# A nanobody against a nucleotidyl transferase domain

The target is a polymerase nucleotidyl transferase domain-containing protein from an unclassified member of the Deltaproteobacteria, and the binder is a nanobody. All structures and binding effects here are computed, not measured, and may be mistaken.

Target sequence: MAPTKIRKIVEKFKVGLRKAGFPPVRVYLFGSHARNEARRDSDIDICLVSREFKRHKERYRSEAVYIAFRTDPSIQLVLADPEEFKSNRLSPLFSRIRKEAIAA

Starting nanobody: QVKLEESGGGLVQAGGSLRLSCAASERSFSTAIIAWFRQAPGAEREFVAVILYYRGRTYYADSVKGRFTISRDNAKVTVYLQMNNLKREDTAVYFCAVRGERINLTRERDYAYWGQGTQVTVSS

Modelled complex:
Amino acid sequence: MAPTKIRKIVEKFKVGLRKAGFPPVRVYLFGSHARNEARRDSDIDICLVSREFKRHKERYRSEAVYIAFRTDPSIQLVLADPEEFKSNRLSPLFSRIRKEAIAA
Amino acid sequence: QVKLEESGGGLVQAGGSLRLSCAASERSFSTAIIAWFRQAPGAEREFVAVILYYRGRTYYADSVKGRFTISRDNAKVTVYLQMNNLKREDTAVYFCAVRGERINLTRERDYAYWGQGTQVTVSS
Repeated sequence: MAPTKIRKIVEKFKVGLRKAGFPPVRVYLFGSHARNEARRDSDIDICLVSREFKRHKERYRSEAVYIAFRTDPSIQLVLADPEEFKSNRLSPLFSRIRKEAIAA
Repeated sequence: QVKLEESGGGLVQAGGSLRLSCAASERSFSTAIIAWFRQAPGAEREFVAVILYYRGRTYYADSVKGRFTISRDNAKVTVYLQMNNLKREDTAVYFCAVRGERINLTRERDYAYWGQGTQVTVSS
């Protein structure tokens, strides 16, 4: 379970995405914060999943990373469409995310 | 397979100006997030500036704000760094880089493709 500070940052980020007109996205926390192993200088690893990311992904990525940085400079983002998120072939990253991610 | 080619470096007097260019070999990077980093002798590579694809958003390290301007020519897949009022502390090898899959705007480790670098030397 993520600490209260991290949950507040993620909520602020989700509000920012909605204000920017993003479609509904699934938000997953992964990495050290999801494993409960974070140190005070740990990145906040967030994966966004949406069917809409099959098209115009670089536009969404550009805006999402900007919003993340303005929310908290520690946020690291990954964007995926549902097929990429489920695929074992694309990269070891998504296998790891699926194993450790918590819905936020 | 991606090649990033920096150019425009050189020797310049303090207070002078230089413009660096970063050309990407693949048009798929015309929509990429592209940043400049620099490495002074004996130091770690540090973030300088980044330009985003959508809406031309930019961000700068505090040490260069107001003096450096990053810009993009989408038709040429080229990013520029205009460096004005140069100081001795700006002496470094300047690298351009393209983001990787996981991205934080200012973290070196989140950039996957790097140029070879161009030397900028600011004399007093």

Residues are numbered sequentially along each chain, not by an antibody scheme. The starting design lies across a target helix running through Glu58 to Phe69. From the binder's CDR1 loop, Thr31 rests on target Glu58. In CDR2, Tyr53 and Tyr54 lie against target Arg59, Leu52 meets Tyr66, Arg57 forms a salt bridge with Glu63, and Tyr59 covers Phe69.

CDR3 spans the helix and a neighboring strand. Its Ile103 touches target Val65 and makes a backbone hydrogen bond with Leu77, while its arginines pair with target Asp43, Asp45 and Glu58. Each candidate is compared with the parent, meaning the best design so far.

## 1. Position 55

With leucine in place of Arg55 in CDR2, predicted binding is weaker, and no reliable pose emerges. The arginine only grazes target Glu63, so direct contact hardly explains the loss, though a positive charge near that acid may help. The parent stays.

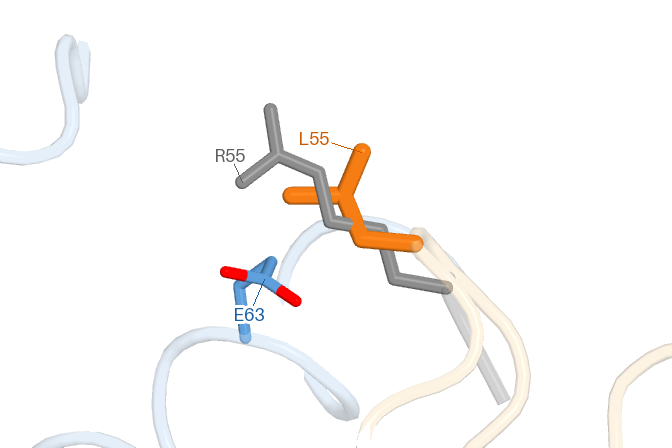
Leucine in place of Arg55 near target Glu63, with the old side chain gray, the new one orange and target residues blue. Each close-up shows one of several predicted models, with close polar atoms joined by dashes; the text goes by what most predictions agree on, which may be fewer bonds.

## 2. Position 102

Glycine in place of Arg102 in CDR3 leaves computed binding about the same. The arginine pairs with target Asp45 and lies on Gln76 and Val78, but also sits near the like-charged Arg96. Glycine just brushes Gln76, and the pose shifts, bringing binder Ile103 onto target Ala68 and Ile75. Gains and losses seem to cancel, and the change is not kept.

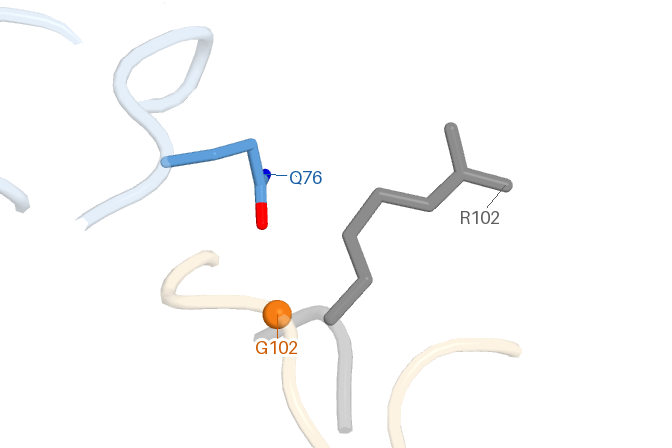
Glycine in place of Arg102 near target Gln76, with the old binder laid onto the new pose.

## 3. Positions 52, 54 and 55

This candidate has phenylalanine in place of both Leu52 and Tyr54, and leucine in place of Arg55. Predicted binding is much weaker. The original residues face target Arg59, Glu63 and Tyr66, but no trustworthy pose shows what their replacements do. Leu55, unfavorable alone, is a plausible contributor. Nothing is carried forward.

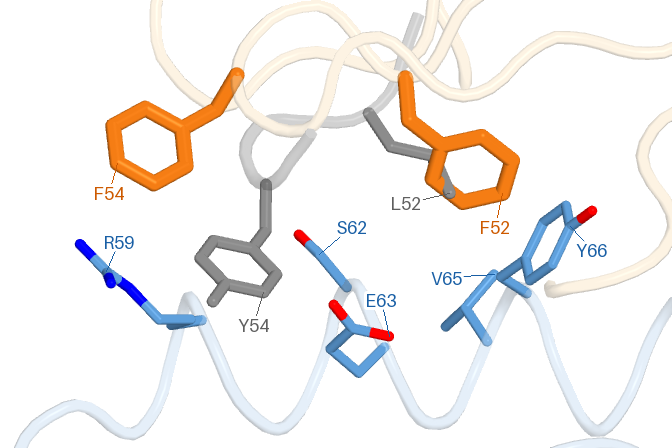
Phenylalanines in place of Leu52 and Tyr54 beside target Arg59, Glu63 and Tyr66.

## 4. Positions 57, 102 and 109

Computed binding goes down sharply with lysine in place of Arg57, alanine in place of Arg102 and threonine in place of Arg109. These arginines form salt bridges with target Glu63, Asp45 and Asp43, respectively. Disturbing them together may cost too much attraction, but the pose is uncertain and no single change can be blamed. The parent stands.

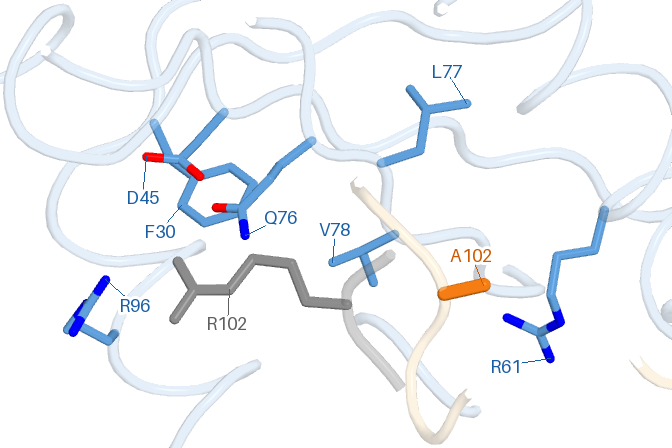
Alanine in place of Arg102 near target Asp45, Gln76 and Arg96, with the candidate laid onto the parent's pose.

## 5. Position 103

Glutamate in place of Ile103 is computed to be unfavorable, and is dropped. Isoleucine nestles against target Val65 and Leu77. Although the new pose is unresolved, a carboxylate there would probably give up water without finding a partner among those nonpolar side chains.

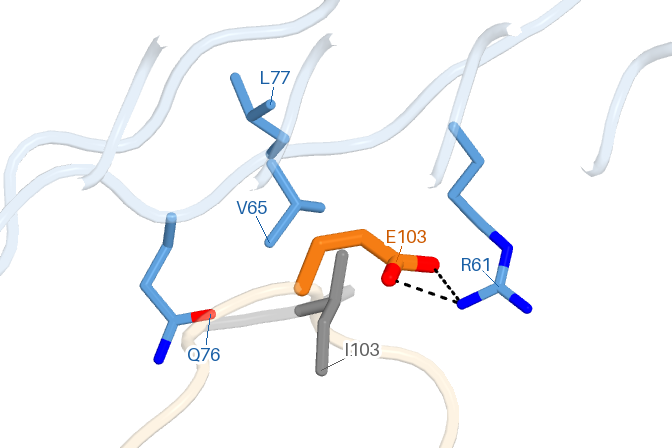
Glutamate in place of Ile103 near target Val65 and Leu77.

## 6. Positions 52, 54 and 102

With phenylalanine in place of both Leu52 and Tyr54, and glycine in place of Arg102, predicted binding is stronger. This becomes the parent.

The pose shifts. Phe52 covers target Val65 as well as Tyr66, a nonpolar patch well suited to a ring. Phe54 keeps the contact with target Arg59 and the backbone hydrogen bond to Ser62, while Gly102 gives up the bridge to Asp45. Candidate 3 has the same phenylalanines, so their value appears to depend on keeping Arg55, adding Gly102, or both.

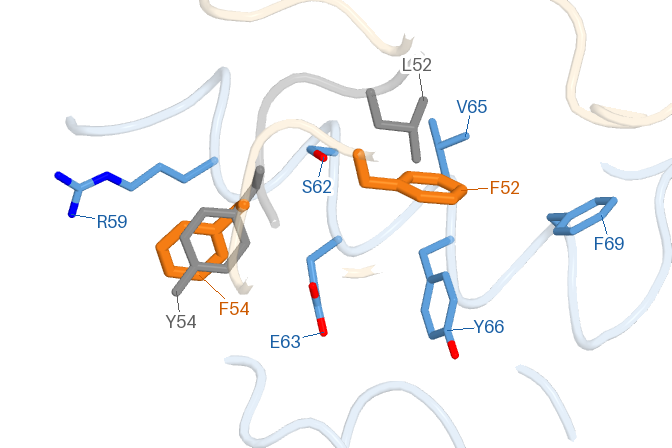
Phenylalanines in place of Tyr54 and Leu52 beside target Arg59, Ser62, Val65 and Tyr66.

## 7. Position 53

Valine in place of Tyr53 makes computed binding go up, and is carried forward. The tyrosine lies on target Glu58, Arg59 and Ser62, whereas valine makes no lasting contact. Binder Thr31 now settles on Glu58 and Arg59, although CDR2 loses its backbone hydrogen bonds to Ser62. Removing the bulky ring may let the loops sit more comfortably.

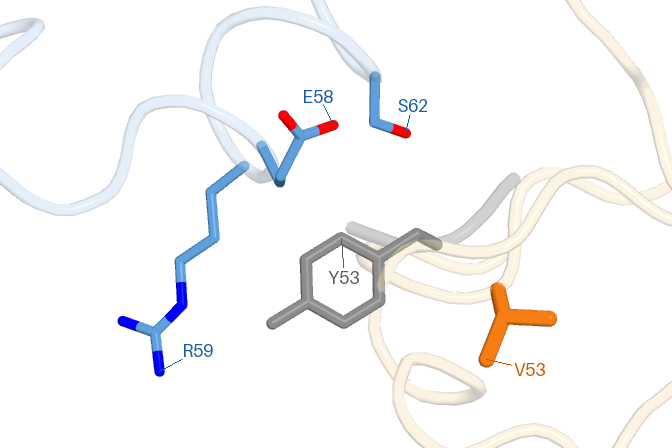
Valine in place of Tyr53 near target Glu58, Arg59 and Ser62.

## 8. Position 57

Phenylalanine in place of Arg57 is computed to be strongly unfavorable. The ring keeps contact with target Tyr66 but cannot replace the salt bridge to Glu63. That acid probably needs a polar partner here, and the parent keeps its arginine.

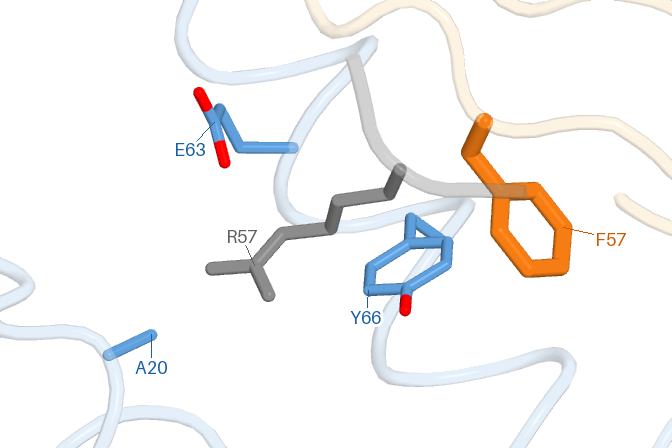
Phenylalanine in place of Arg57 near target Glu63 and Tyr66.

## 9. Positions 31, 52 and 59

Given aspartate in place of Thr31, methionine in place of Phe52 and glycine in place of Tyr59, predicted binding is far weaker, with no dependable pose. Aspartate could repel target Glu58, and the other changes remove rings from Val65, Tyr66 and Phe69. Any of these might be responsible, and none is kept.

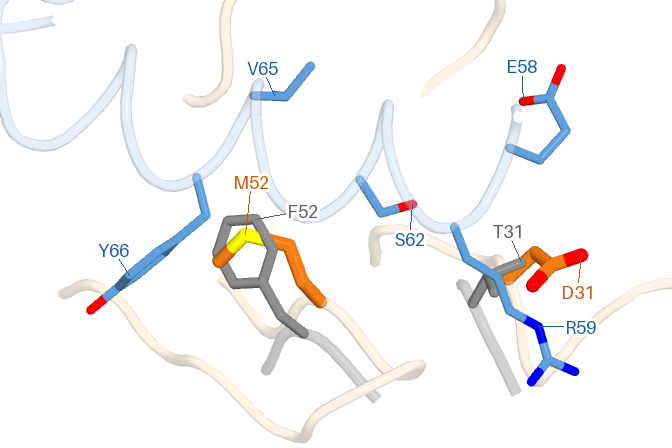
Methionine in place of Phe52 and aspartate in place of Thr31 near target Glu58, Arg59, Val65 and Tyr66.

## 10. Position 57

With valine in place of Arg57, computed binding goes down steeply and the pose is left in doubt. Valine is short and, like phenylalanine, offers target Glu63 no side-chain hydrogen bond, which supports the case for a polar partner. The parent is unchanged.

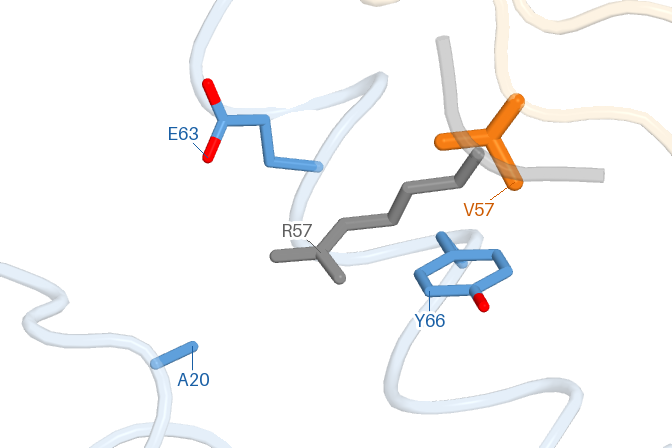
Valine in place of Arg57 near target Glu63 and Tyr66.

## 11. Positions 31, 54 and 59

Serine in place of Thr31, histidine in place of Phe54 and leucine in place of Tyr59 are together computed to be highly unfavorable. The parent's residues cover target Glu58, Arg59, Glu63 and Phe69. Smaller side chains may cover the helix less well, though no credible pose confirms this. The candidate is set aside.

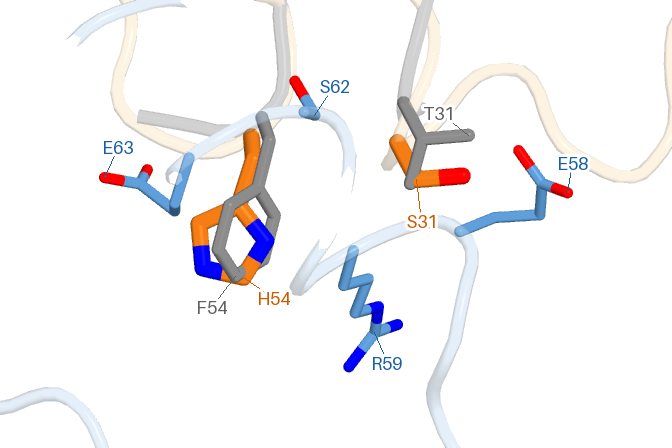
Serine in place of Thr31 and histidine in place of Phe54 near target Glu58, Arg59 and Glu63.

## 12. Positions 57, 58 and 103

Predicted binding is stronger with histidine in place of Arg57, isoleucine in place of Thr58 and valine in place of Ile103. All three enter the new parent.

His57 exchanges the salt bridge with target Glu63 for a hydrogen bond and still lies on Tyr66, so a full charge seems unnecessary. Val103 keeps target Val65, Ala68 and Leu77, leaves Phe69, and reaches Pro73 and Ile75, fitting between helix and strand. Ile58 has no steady contact, where threonine skimmed Tyr66. The credit cannot be divided among the changes.

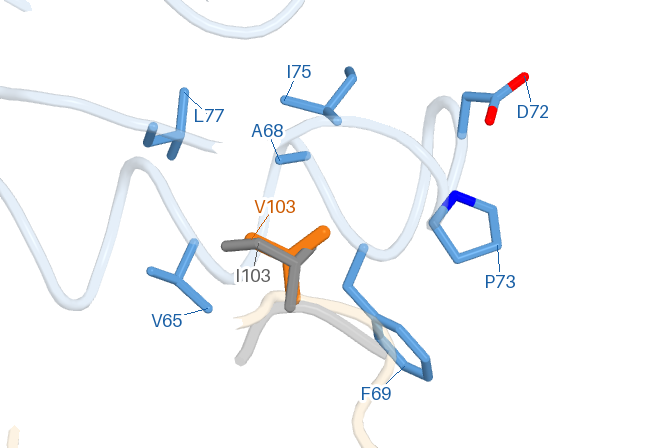
Valine in place of Ile103 among target Val65, Ala68, Pro73, Ile75 and Leu77.

## 13. Position 33

Phenylalanine in place of Ile33 in CDR1 makes computed binding go down. Isoleucine touches target Val65, and the ring extends to Ser62 and Tyr66 too. However, binder Phe52 moves off Val65 and Tyr66, and Phe54 leaves Glu63. The added bulk apparently displaces well-seated neighbors, so Ile33 stays.

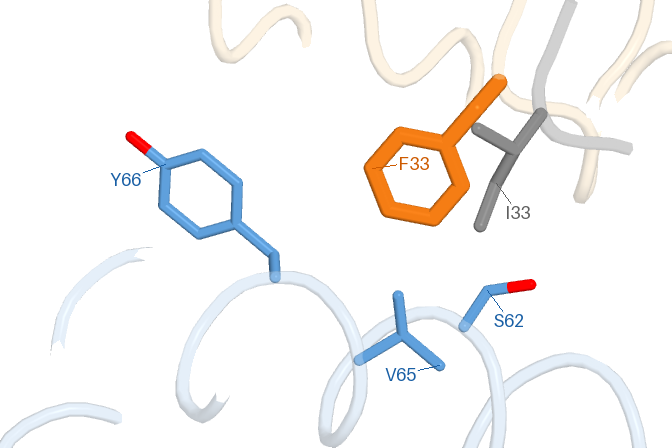
Phenylalanine in place of Ile33 beside target Ser62, Val65 and Tyr66.

## 14. Positions 52, 57 and 99

This candidate carries isoleucine in place of Phe52, arginine in place of His57 and glutamate in place of Arg99, and its predicted binding is much weaker. Arg57 forms a salt bridge with target Glu63, and Glu99 forms one with Arg61. Yet positions 52 and 99 both lose target Val65, suggesting that the charge pairs do not repay the lost packing. The parent remains.

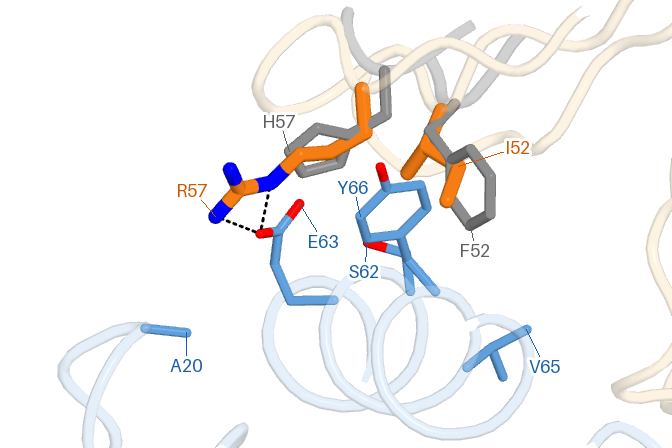
Isoleucine in place of Phe52 and arginine in place of His57 near target Glu63, Val65 and Tyr66.

## 15. Positions 54, 99 and 106

Computed binding goes down markedly with serine in place of Phe54, aspartate in place of Arg99 and isoleucine in place of Thr106. Serine scarcely reaches target Arg59 and leaves Glu63, aspartate loses Val65, and isoleucine meets Phe69 as threonine does. Thinner coverage of the helix is a likely cause. None is retained.

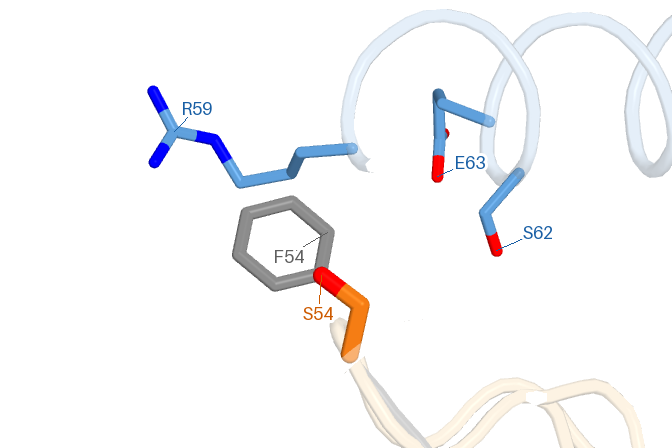
Serine in place of Phe54 near target Arg59, Ser62 and Glu63.

## 16. Positions 54, 59 and 102

Isoleucine in place of Phe54, phenylalanine in place of Tyr59 and proline in place of Gly102 are computed to be very unfavorable as a set. No convincing pose results. The changes remove a ring from target Arg59 and Glu63, delete a hydroxyl near Phe69 and stiffen CDR3, but their effects cannot be separated. The parent holds.

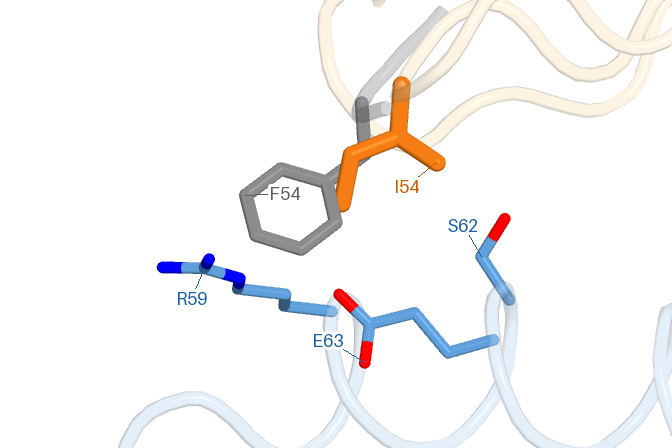
Isoleucine in place of Phe54 near target Arg59, Ser62 and Glu63.

## 17. Positions 52, 57 and 103

With threonine in place of Phe52, arginine in place of His57 and isoleucine in place of Val103, predicted binding is far weaker. Ile103 touches the same target residues as valine, and Arg57 pairs with Glu63. Thr52 keeps target Tyr66 but loses Val65, as does binder Leu105. Uncovering Val65 again looks costly, though it is not isolated here. The changes are discarded.

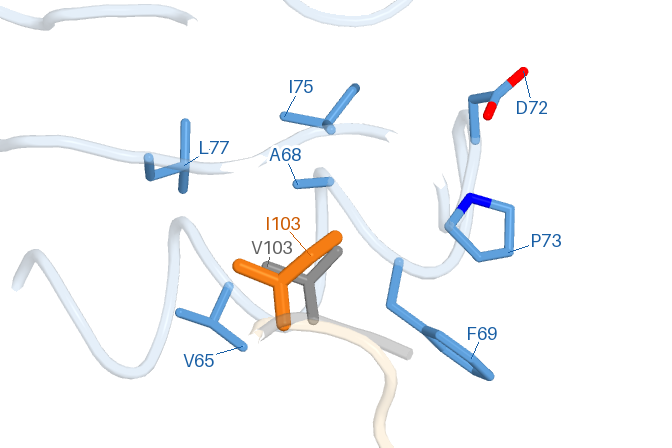
Isoleucine in place of Val103 among target Val65, Ala68, Pro73, Ile75 and Leu77.

## 18. Positions 31, 52 and 57

Lysine in place of Thr31, tyrosine in place of Phe52 and tryptophan in place of His57 make computed binding go down. Tyr52 leaves target Val65 and Tyr66 to hydrogen-bond with Glu63 and the Arg59 backbone. Trp57 spreads onto target Ala20 and Ile67 but loses the hydrogen bond to Glu63, and Lys31 leaves Glu58. The new contacts seem a poor trade, and the parent stays.

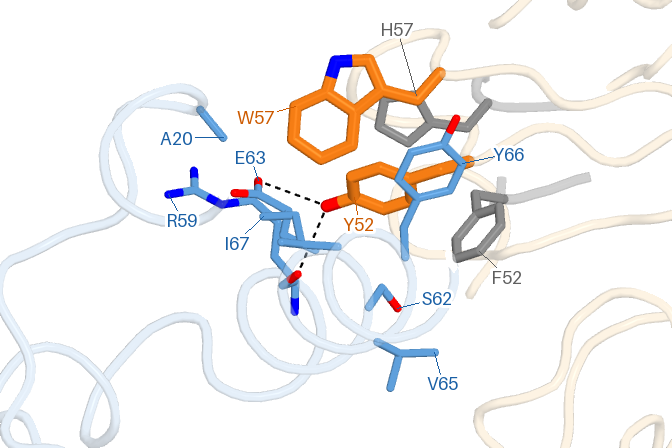
Tyrosine in place of Phe52 and tryptophan in place of His57 near target Ala20, Glu63, Tyr66 and Ile67.

## 19. Positions 52, 57 and 102

Predicted binding is weaker with tyrosine in place of Phe52, tryptophan in place of His57 and phenylalanine in place of Gly102. Tyr52 again turns from target Val65 and Tyr66 toward polar partners, and Trp57 has no hold on Glu63. Phe102, like glycine, only brushes Val65 and Gln76. The pair shared with candidate 18 is the likelier cause, and nothing is kept.

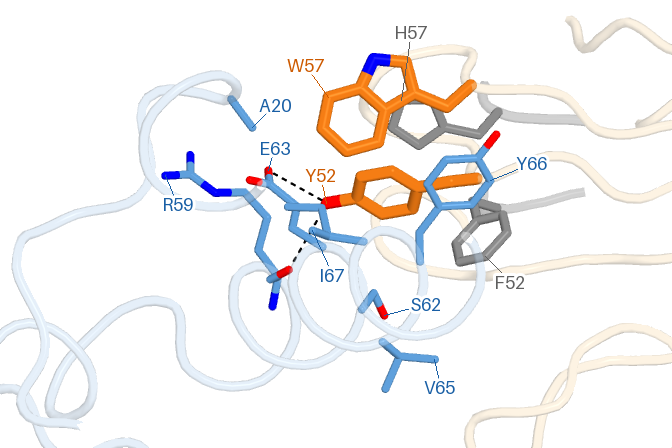
Tyrosine in place of Phe52 and tryptophan in place of His57 near target Arg59, Glu63, Val65 and Tyr66.

## What the target asks of a binder

The best design is candidate 12, with a confidently modelled interface and much stronger predicted binding than the start. Its changed residues are Phe52, Val53, Phe54, His57, Ile58, Gly102 and Val103.

Final nanobody: QVKLEESGGGLVQAGGSLRLSCAASERSFSTAIIAWFRQAPGAEREFVAVIFVFRGHIYYADSVKGRFTISRDNAKVTVYLQMNNLKREDTAVYFCAVRGEGVNLTRERDYAYWGQGTQVTVSS

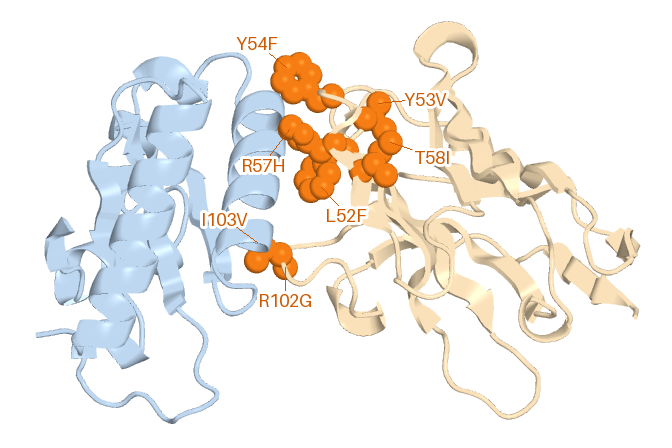
The final complex, with the target pale blue, the binder pale orange and side chains that differ from the start as orange spheres.

The predictions favor close, largely nonpolar coverage of the target helix. Target Val65 is central, met by binder Ile33, Phe52, Arg99, Val103 and Leu105, while target Phe69 is covered by Tyr59, Leu105 and Thr106. Phenylalanine appears to suit binder positions 52 and 54, although both are only ever changed in combination. Position 103 favors a branched hydrophobic residue between helix and strand.

Target Glu63 is the main polar anchor. The predictions favor a hydrogen-bond donor at binder position 57, histidine or arginine, with Arg55 alongside, forming a salt bridge in the final design. Small residues serve at positions 53 and 102.

They disfavor a nonpolar side chain at 57, leucine at 55, an acid at 103 and extra bulk at 33. Added salt bridges and hydrogen bonds do not appear to pay when they come at the cost of packing on target Val65.